Target, a Holliday junction resolvase: MNSREKGKRGERQLANILKEYGYEARRNQQYCGANGDADVVGLPGVHIECKWVEKLNLDSAMEQAIRDAKEGEIPAVFHKKNKREWYVTLRLKHFMKIYEVFEKFLRR

Starting design, a 79-residue minibinder: EATAKLKYDPEKEEFILTFSSGRKVTLTIRQGVTFMLNVIAFDAPLKFDPENNTLTITASEEKMKKFEKKLDKILEELQ

This is the structural model for those sequences.
Amino acid sequence: MNSREKGKRGERQLANILKEYGYEARRNQQYCGANGDADVVGLPGVHIECKWVEKLNLDSAMEQAIRDAKEGEIPAVFHKKNKREWYVTLRLKHFMKIYEVFEKFLRR
Amino acid sequence: EATAKLKYDPEKEEFILTFSSGRKVTLTIRQGVTFMLNVIAFDAPLKFDPENNTLTITASEEKMKKFEKKLDKILEELQ
């Protein structure tokens, strides 16, 4: 499977997983020039960069996600290797704020 | 500076969002969570008051207008 086909398969697989969580997620099929739309859309508040690669440059992928995210979206890289589970990487500051909101505001 | 306050009611499964401008909106869980993710992504300071079940967001008036635009989109697109 070439890298382009693997990328499309990864995006479809991730979108299906998010649908199982109850979100209206899909592959982004809109043609977009230089503005860098998310690879998968429909997870509210999150900009998704989707990578299925065996050798991930995580810093480069995060820089792309940060650059392409719209204002008010949390940049996140959803990534996978063959025969491994999906991981998500986001900036520590955003993870900690989400954790604080859950613990200090939503926990009851 | 301007403020926005979220009050969480777990029994009703809703948030009440009140801006210092006087705008007041009731949000579903998904709408309220999404709004908080938007604000977090803007790196706005969050202040927690667990005794009153409130979260206060402080920002410049310019940034608060951006939050209101995000809120408008949330209300249009999410249940």
């Amino acid at each position: 499977m070439n890298s382009r086909e693997k990328g499309k398969r990864g995006e479809r697989q991730l979108a299906n997983i998010l649908k199982e969580y109850g979100y209206e997620a899909r592959r982004n099929q809109q043609y977009c020039g230089a503005n860098g739309d998310a690879d998968v859309v429909g997870l509210p508040g999150v900009h998704i960069e989707c990578k299925w690669v065996e050798k991930l440059n995580l810093d480069s992928a995060m820089e792309q996600a940060i650059r392409d995210a719209k204002e008010g979206e949390i940049p996140a890289v959803f990534h996978k290797k063959n025969k491994r589970e999906w991981y998500v990487t986001l900036r520590l500051k955003h993870f900690m704020k989400i954790y604080e909101v859950f613990e200090k505001f939503l926990r009851r | 500076e301007a403020t926005a306050k979220l009050k969480y009611d777990p029994e009703k499964e809703e948030f009440i969002l009140t801006f210092s401008s006087g705008r007041k909106v009731t949000l579903t869980i998904r709408q309220g969570v999404t709004f908080m993710l938007n604000v977090i992504a803007f790196d706005a300071p969050l202040k927690f008051d667990p005794e009153n079940n409130t979260l206060t967001i402080t920002a410049s008036e310019e940034k608060m207008k951006k939050f209101e635009k995000k809120l408008d989109k949330i209300l249009e697109e999410l249940q």

The site combines a helical stretch of the target, from K93 to L106, with I74 on a strand and loops around G22, P44 and E71. The binder lays its first helix across the loops and I74, while its strands cover V101 and F105. All structures and binding effects here are computed, with nothing measured. Mutations always refer to the binder.

## Round 1: A41E and F42N

With A41E and F42N, the binder is predicted to bind far worse than the starting design. Both positions are on its first helix, where A41 fits against target G72, E73 and I74, and F42 rests on E71 and G72. The variant has no reliable placement, so its new contacts are unknown. Glutamate may be too large and too acidic beside target E73, and asparagine offers less surface than phenylalanine.

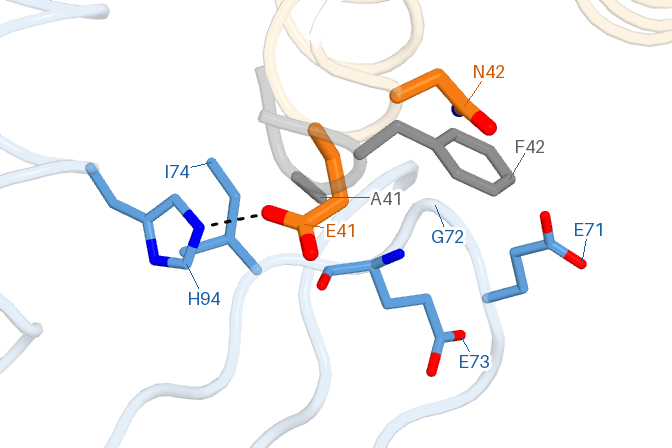
A41E and F42N near target E71 to I74 and H94, with old side chains gray, new ones orange and target residues blue. Each close-up shows one of several predicted models, with close polar atoms joined by dashes; some don't hold up in repeat predictions, and the text doesn't count them.

## Round 2: L6Y and A41L

Predicted affinity is far lower for L6Y with A41L, and again no trustworthy complex emerges. L6, on the binder's first strand, originally touches target F105. Leucine at 41 adds bulk without charge, hinting that space there is tight, though the larger tyrosine at 6 could also be responsible.

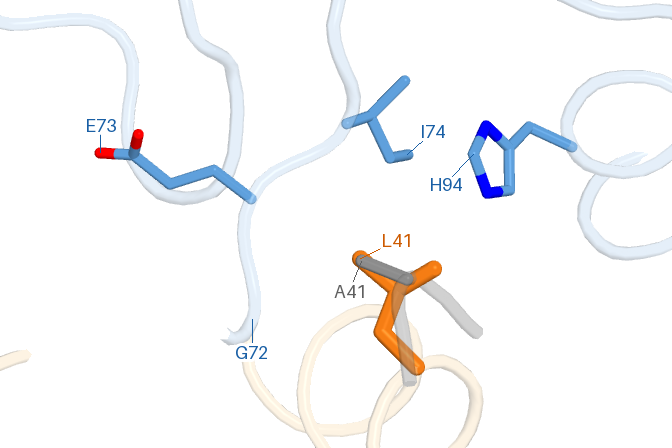
A41L beside target G72, E73, I74 and H94.

## Round 3: Y8N and L46M

Y8N plus L46M is predicted to bind better and becomes the current lead. On the first strand, Y8 lay against target F105 and L106. N8 gives up L106 but stays against F105 and hydrogen-bonds to its backbone. On the fourth strand, L46 only grazed target K97 and V101, whereas the longer, flexible methionine settles against both. Binder I40 also picks up target I74. Either mutation could account for the gain.

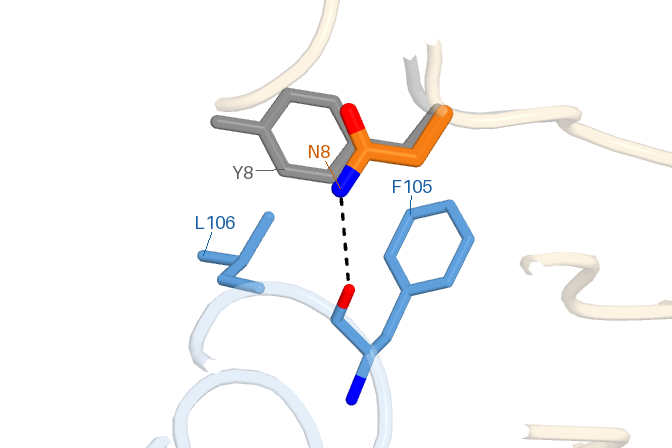
Y8N with target F105 and L106.

## Round 4: N53R and K70L

Adding N53R and K70L raises predicted affinity, and this variant takes over as the current lead. The contacts do not readily explain why. On the fifth strand, N53 skimmed target F105 and R108, and R53 now puts a positive charge near that arginine. On the second helix, K70 loses its hydrogen bond to the backbone of target E71, leaving a leucine that just brushes E71 and G72. Binder N38 does gain a close contact with G72.

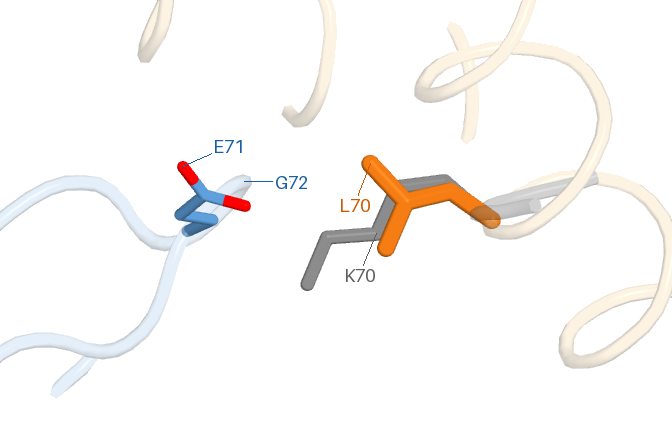
K70L next to target E71 and G72.

## Round 5: T54V and K66R

T54V and K66R leave predicted affinity about the same, so neither is kept. Binder position 54 hardly reaches target F105 as threonine or valine. On the second helix, R66 preserves the salt bridge to target E71, though not lysine's additional packing. Either positive side chain seems to serve.

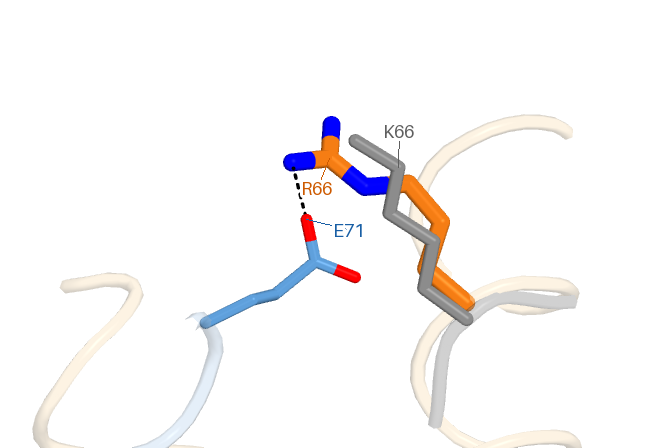
K66R with target E71.

## Round 6: N8Q and F15I

The N8Q and F15I variant is predicted to bind worse than the current lead. Q8 keeps both the contact with target F105 and the hydrogen bond to its backbone. On the second strand, F15 spanned target F105 and L106, but the smaller isoleucine reaches only F105. Thinner coverage of this hydrophobic patch is a plausible cause, though the longer glutamine may contribute.

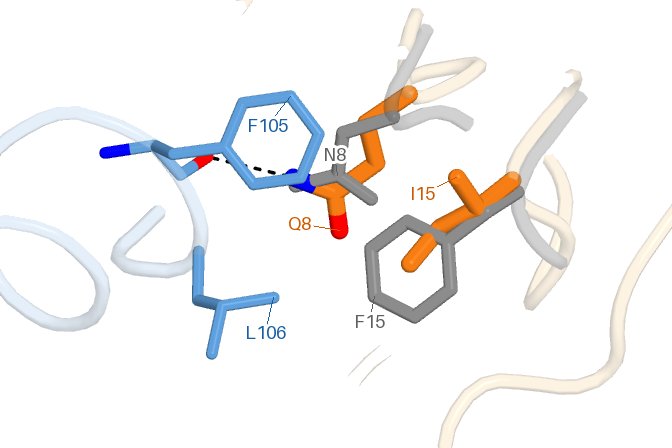
N8Q and F15I against target F105 and L106.

## Round 7: L37W and L70T

Predicted affinity falls sharply with L37W and L70T. L37, on the first helix, nestles among target G45, I74 and I98. Tryptophan keeps these, adds V46 and hydrogen-bonds to the G45 backbone, while T70 has no steady partner. However, binder R30 loses target G22 and Y23, and binder T34 loses P44. The big ring may gain its local contacts by levering that end of the helix away.

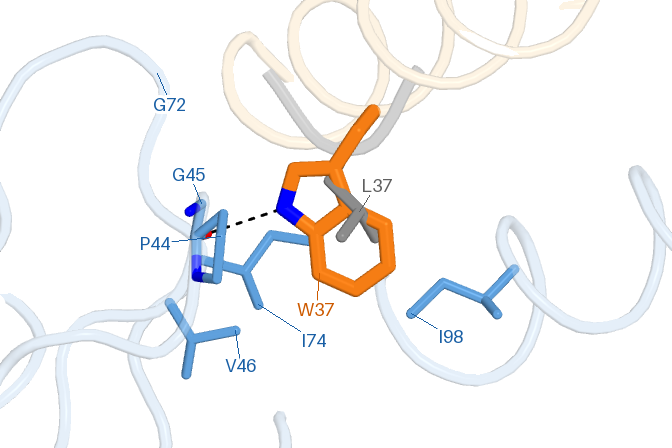
L37W among target P44, G45, V46, G72, I74 and I98.

## Round 8: L37R and L78V

L37R together with L78V is predicted to bind much worse, with no dependable binding arrangement. Arginine would bring a long, charged side chain into the hydrophobic space by target I74 and I98. Valine shortens L78, which leans on target P44 from the binder's tail. Burying a charge looks the likelier problem.

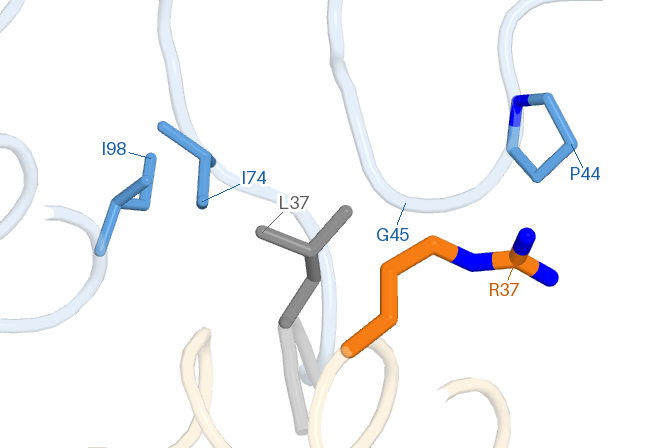
L37R with target P44, G45, I74 and I98.

## Round 9: L6Y and T34I

Combining L6Y with T34I gives far lower predicted affinity. Y6 still meets target F105, and I34, on the first helix, still meets P44. Yet binder R30 lets go of target G22 and Y23, and binder L78 leaves P44. Extra bulk at either position may shift the binder off these loops. L6Y allows a modelled complex here, which points toward A41L for the loss of one in round 2.

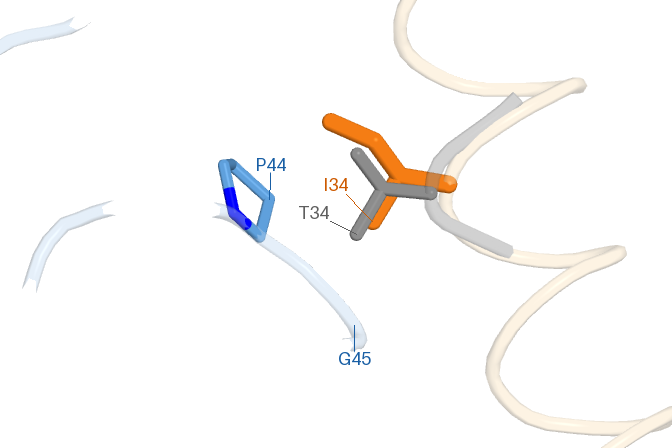
T34I beside target P44 and G45.

## Round 10: F42N and R53G

F42N and R53G make a design that is predicted to bind worse. N42 only skims target E71 and G72, which phenylalanine covered. Binder L70 now lies against them, but binder K66 loses its salt bridge to E71. Glycine at 53 removes the like-charge pairing with target R108, although it may also loosen its strand. This milder setback with F42N suggests that A41E contributed in round 1.

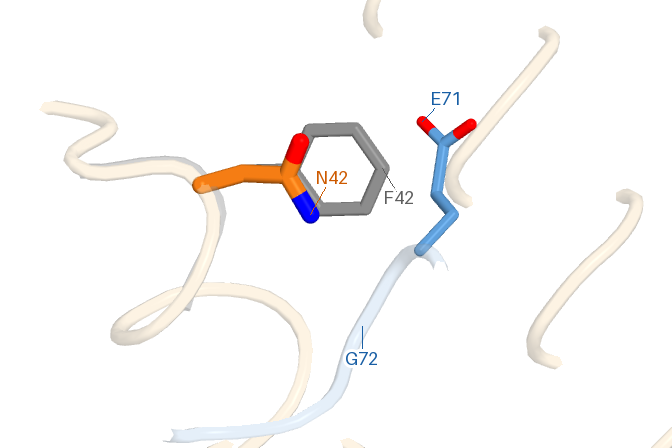
F42N near target E71 and G72.

## Round 11: N38Q and F48L

With N38Q and F48L, predicted affinity drops steeply. N38, on the first helix, hydrogen-bonds to the backbone of target G72, and the longer glutamine keeps the contact without the bond. On the fourth strand, L48 reaches target E100, V101, K104 and F105 as phenylalanine did, presumably filling the space less fully. Binder L55 gains V101, while binder L37 loses G45. Both the missing bond and the missing ring may matter.

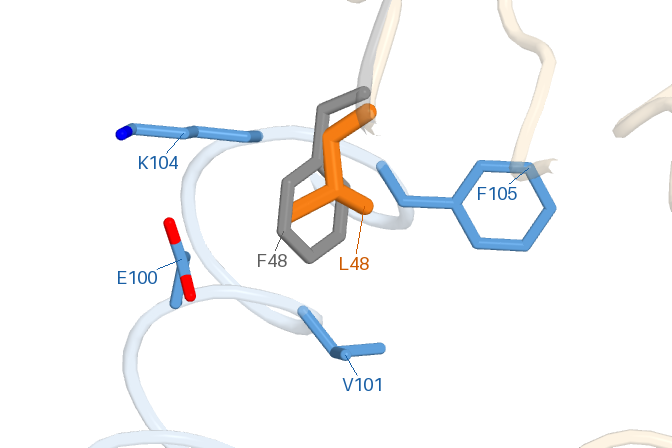
F48L against target E100, V101, K104 and F105.

## Round 12: I40L and L78I

I40L with L78I is predicted to bind far worse, even though each merely swaps isomers. On the first helix, I40 touches target I74, H94, K97 and I98, but leucine misses H94. I78 scarcely reaches target P44. Binder L37 also loses G45 and I74, and binder R30 its hydrogen bond to G22, while binder P10 gains target R108. Side-chain branching seems to affect how the whole helix sits.

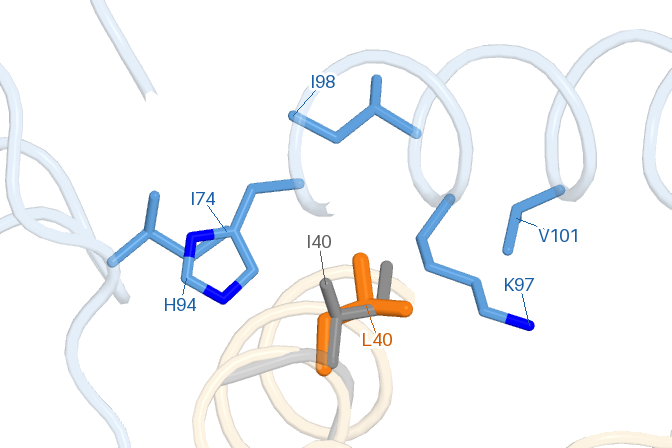
I40L with target I74, H94, K97, I98 and V101.

## Round 13: M46K and L70I

Predicted affinity is much lower for M46K and L70I, and the binder cannot be placed reliably. M46 lay against target K97 and V101, so lysine would put a positive charge beside another lysine and a hydrophobic side chain. That seems a likelier cause than altering L70, which had little target contact.

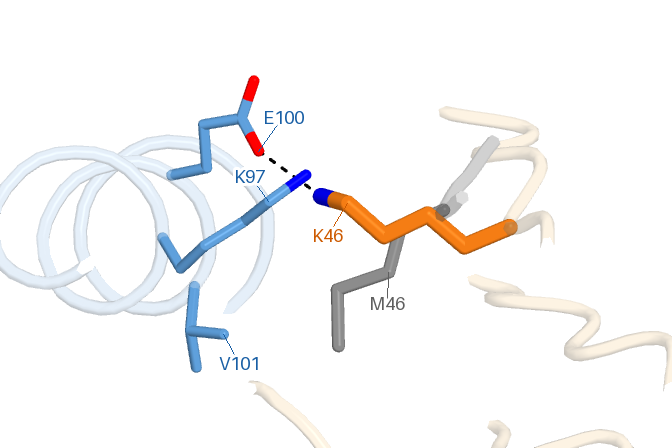
M46K near target K97, E100 and V101.

## Round 14: M36K and D43I

The pair M36K and D43I is predicted to bind far worse, also without a credible complex. M36, on the first helix, covers target V101 and F105, a poor setting for a charge. D43, in the following loop, forms a salt bridge with target K93 and a hydrogen bond with H94, and an isoleucine side chain can make neither.

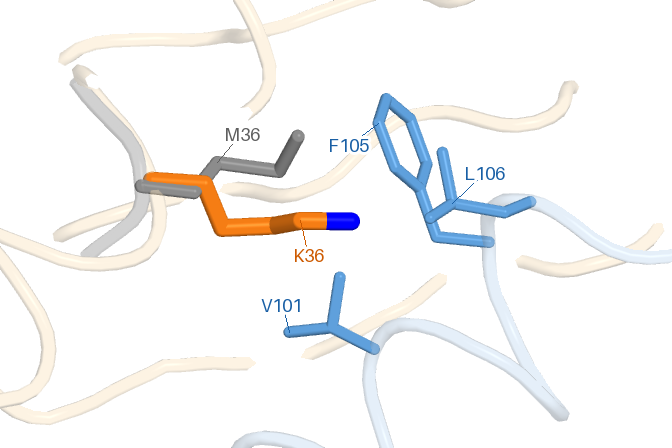
M36K with target V101, F105 and L106, the variant laid onto the earlier design's pose.

## Round 15: A41R and F42Y

A41R and F42Y bring a large fall in predicted affinity and leave the binding position unresolved. Tyrosine adds just a hydroxyl to the ring by target E71 and G72, while arginine greatly enlarges A41. Acidic, hydrophobic and basic replacements at 41 have now all accompanied steep losses. Crowding against target G72 to I74 would explain them all, though none was tested alone.

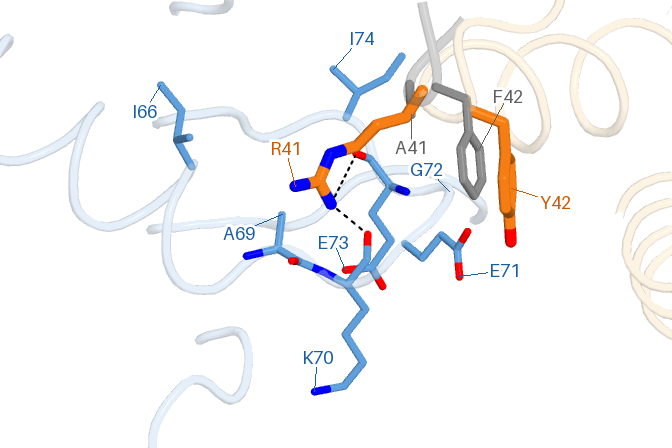
A41R and F42Y with target I66 and A69 to I74.

## Round 16: N8D and P50F

N8D plus P50F is predicted to bind much worse than the current lead. D8 stays against target F105 but loses the backbone hydrogen bond, consistent with aspartate lacking asparagine's donor group. F50 rests on target K104, which proline hardly reached, but removing proline may unsettle this binder loop.

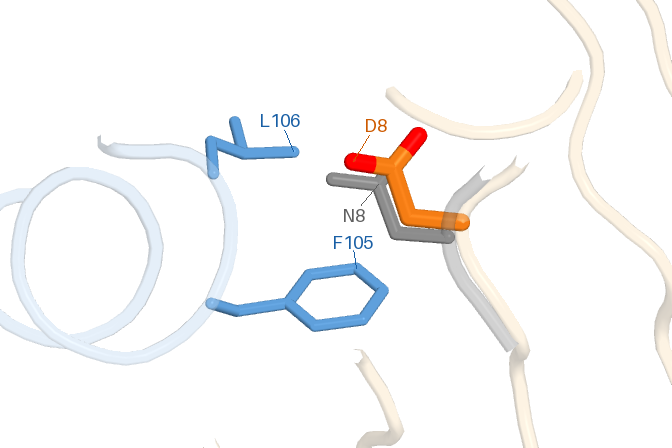
N8D beside target F105 and L106.

## What this target wants

The best design overall is the round 4 lead, which carries Y8N, L46M, N53R and K70L and is predicted to bind better than the start.

Final sequence: EATAKLKNDPEKEEFILTFSSGRKVTLTIRQGVTFMLNVIAFDAPMKFDPENRTLTITASEEKMKKFEKLLDKILEELQ

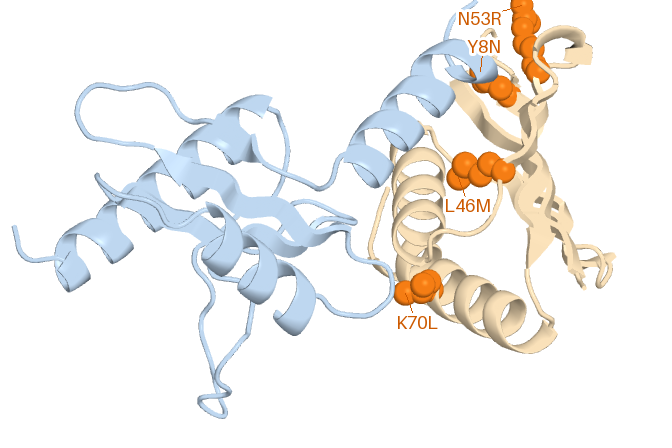
The final complex, with the target pale blue, the binder pale orange and side chains that differ from the start as orange spheres.

Mutations came in pairs, so preferences at single positions are inferences. On the binder's first helix, the predictions favor a close fit: L37 and I40 against target I74 and I98, a small A41 against G72 to I74, and an aromatic F42 over E71 and G72. Over the target's K97 to L106 stretch, they favor hydrophobic side chains, namely binder L6, F15, M36, M46, F48 and L55.

Polar groups appear most useful where they have a definite partner. Binder N8, R30 and N38 hydrogen-bond to the target backbone at F105, G22 and G72, respectively. Binder D43 pairs with target K93 and H94, and lysine or arginine at 66 pairs with target E71.

The predictions argue against enlarging binder positions 37 and 41, placing charges at 36, 37 or 46, or removing the hydrogen-bond donor at 8. They also disfavor designs that pull binder R30, T34 and L78 off the target's G22 and P44 loops, even when new contacts form elsewhere.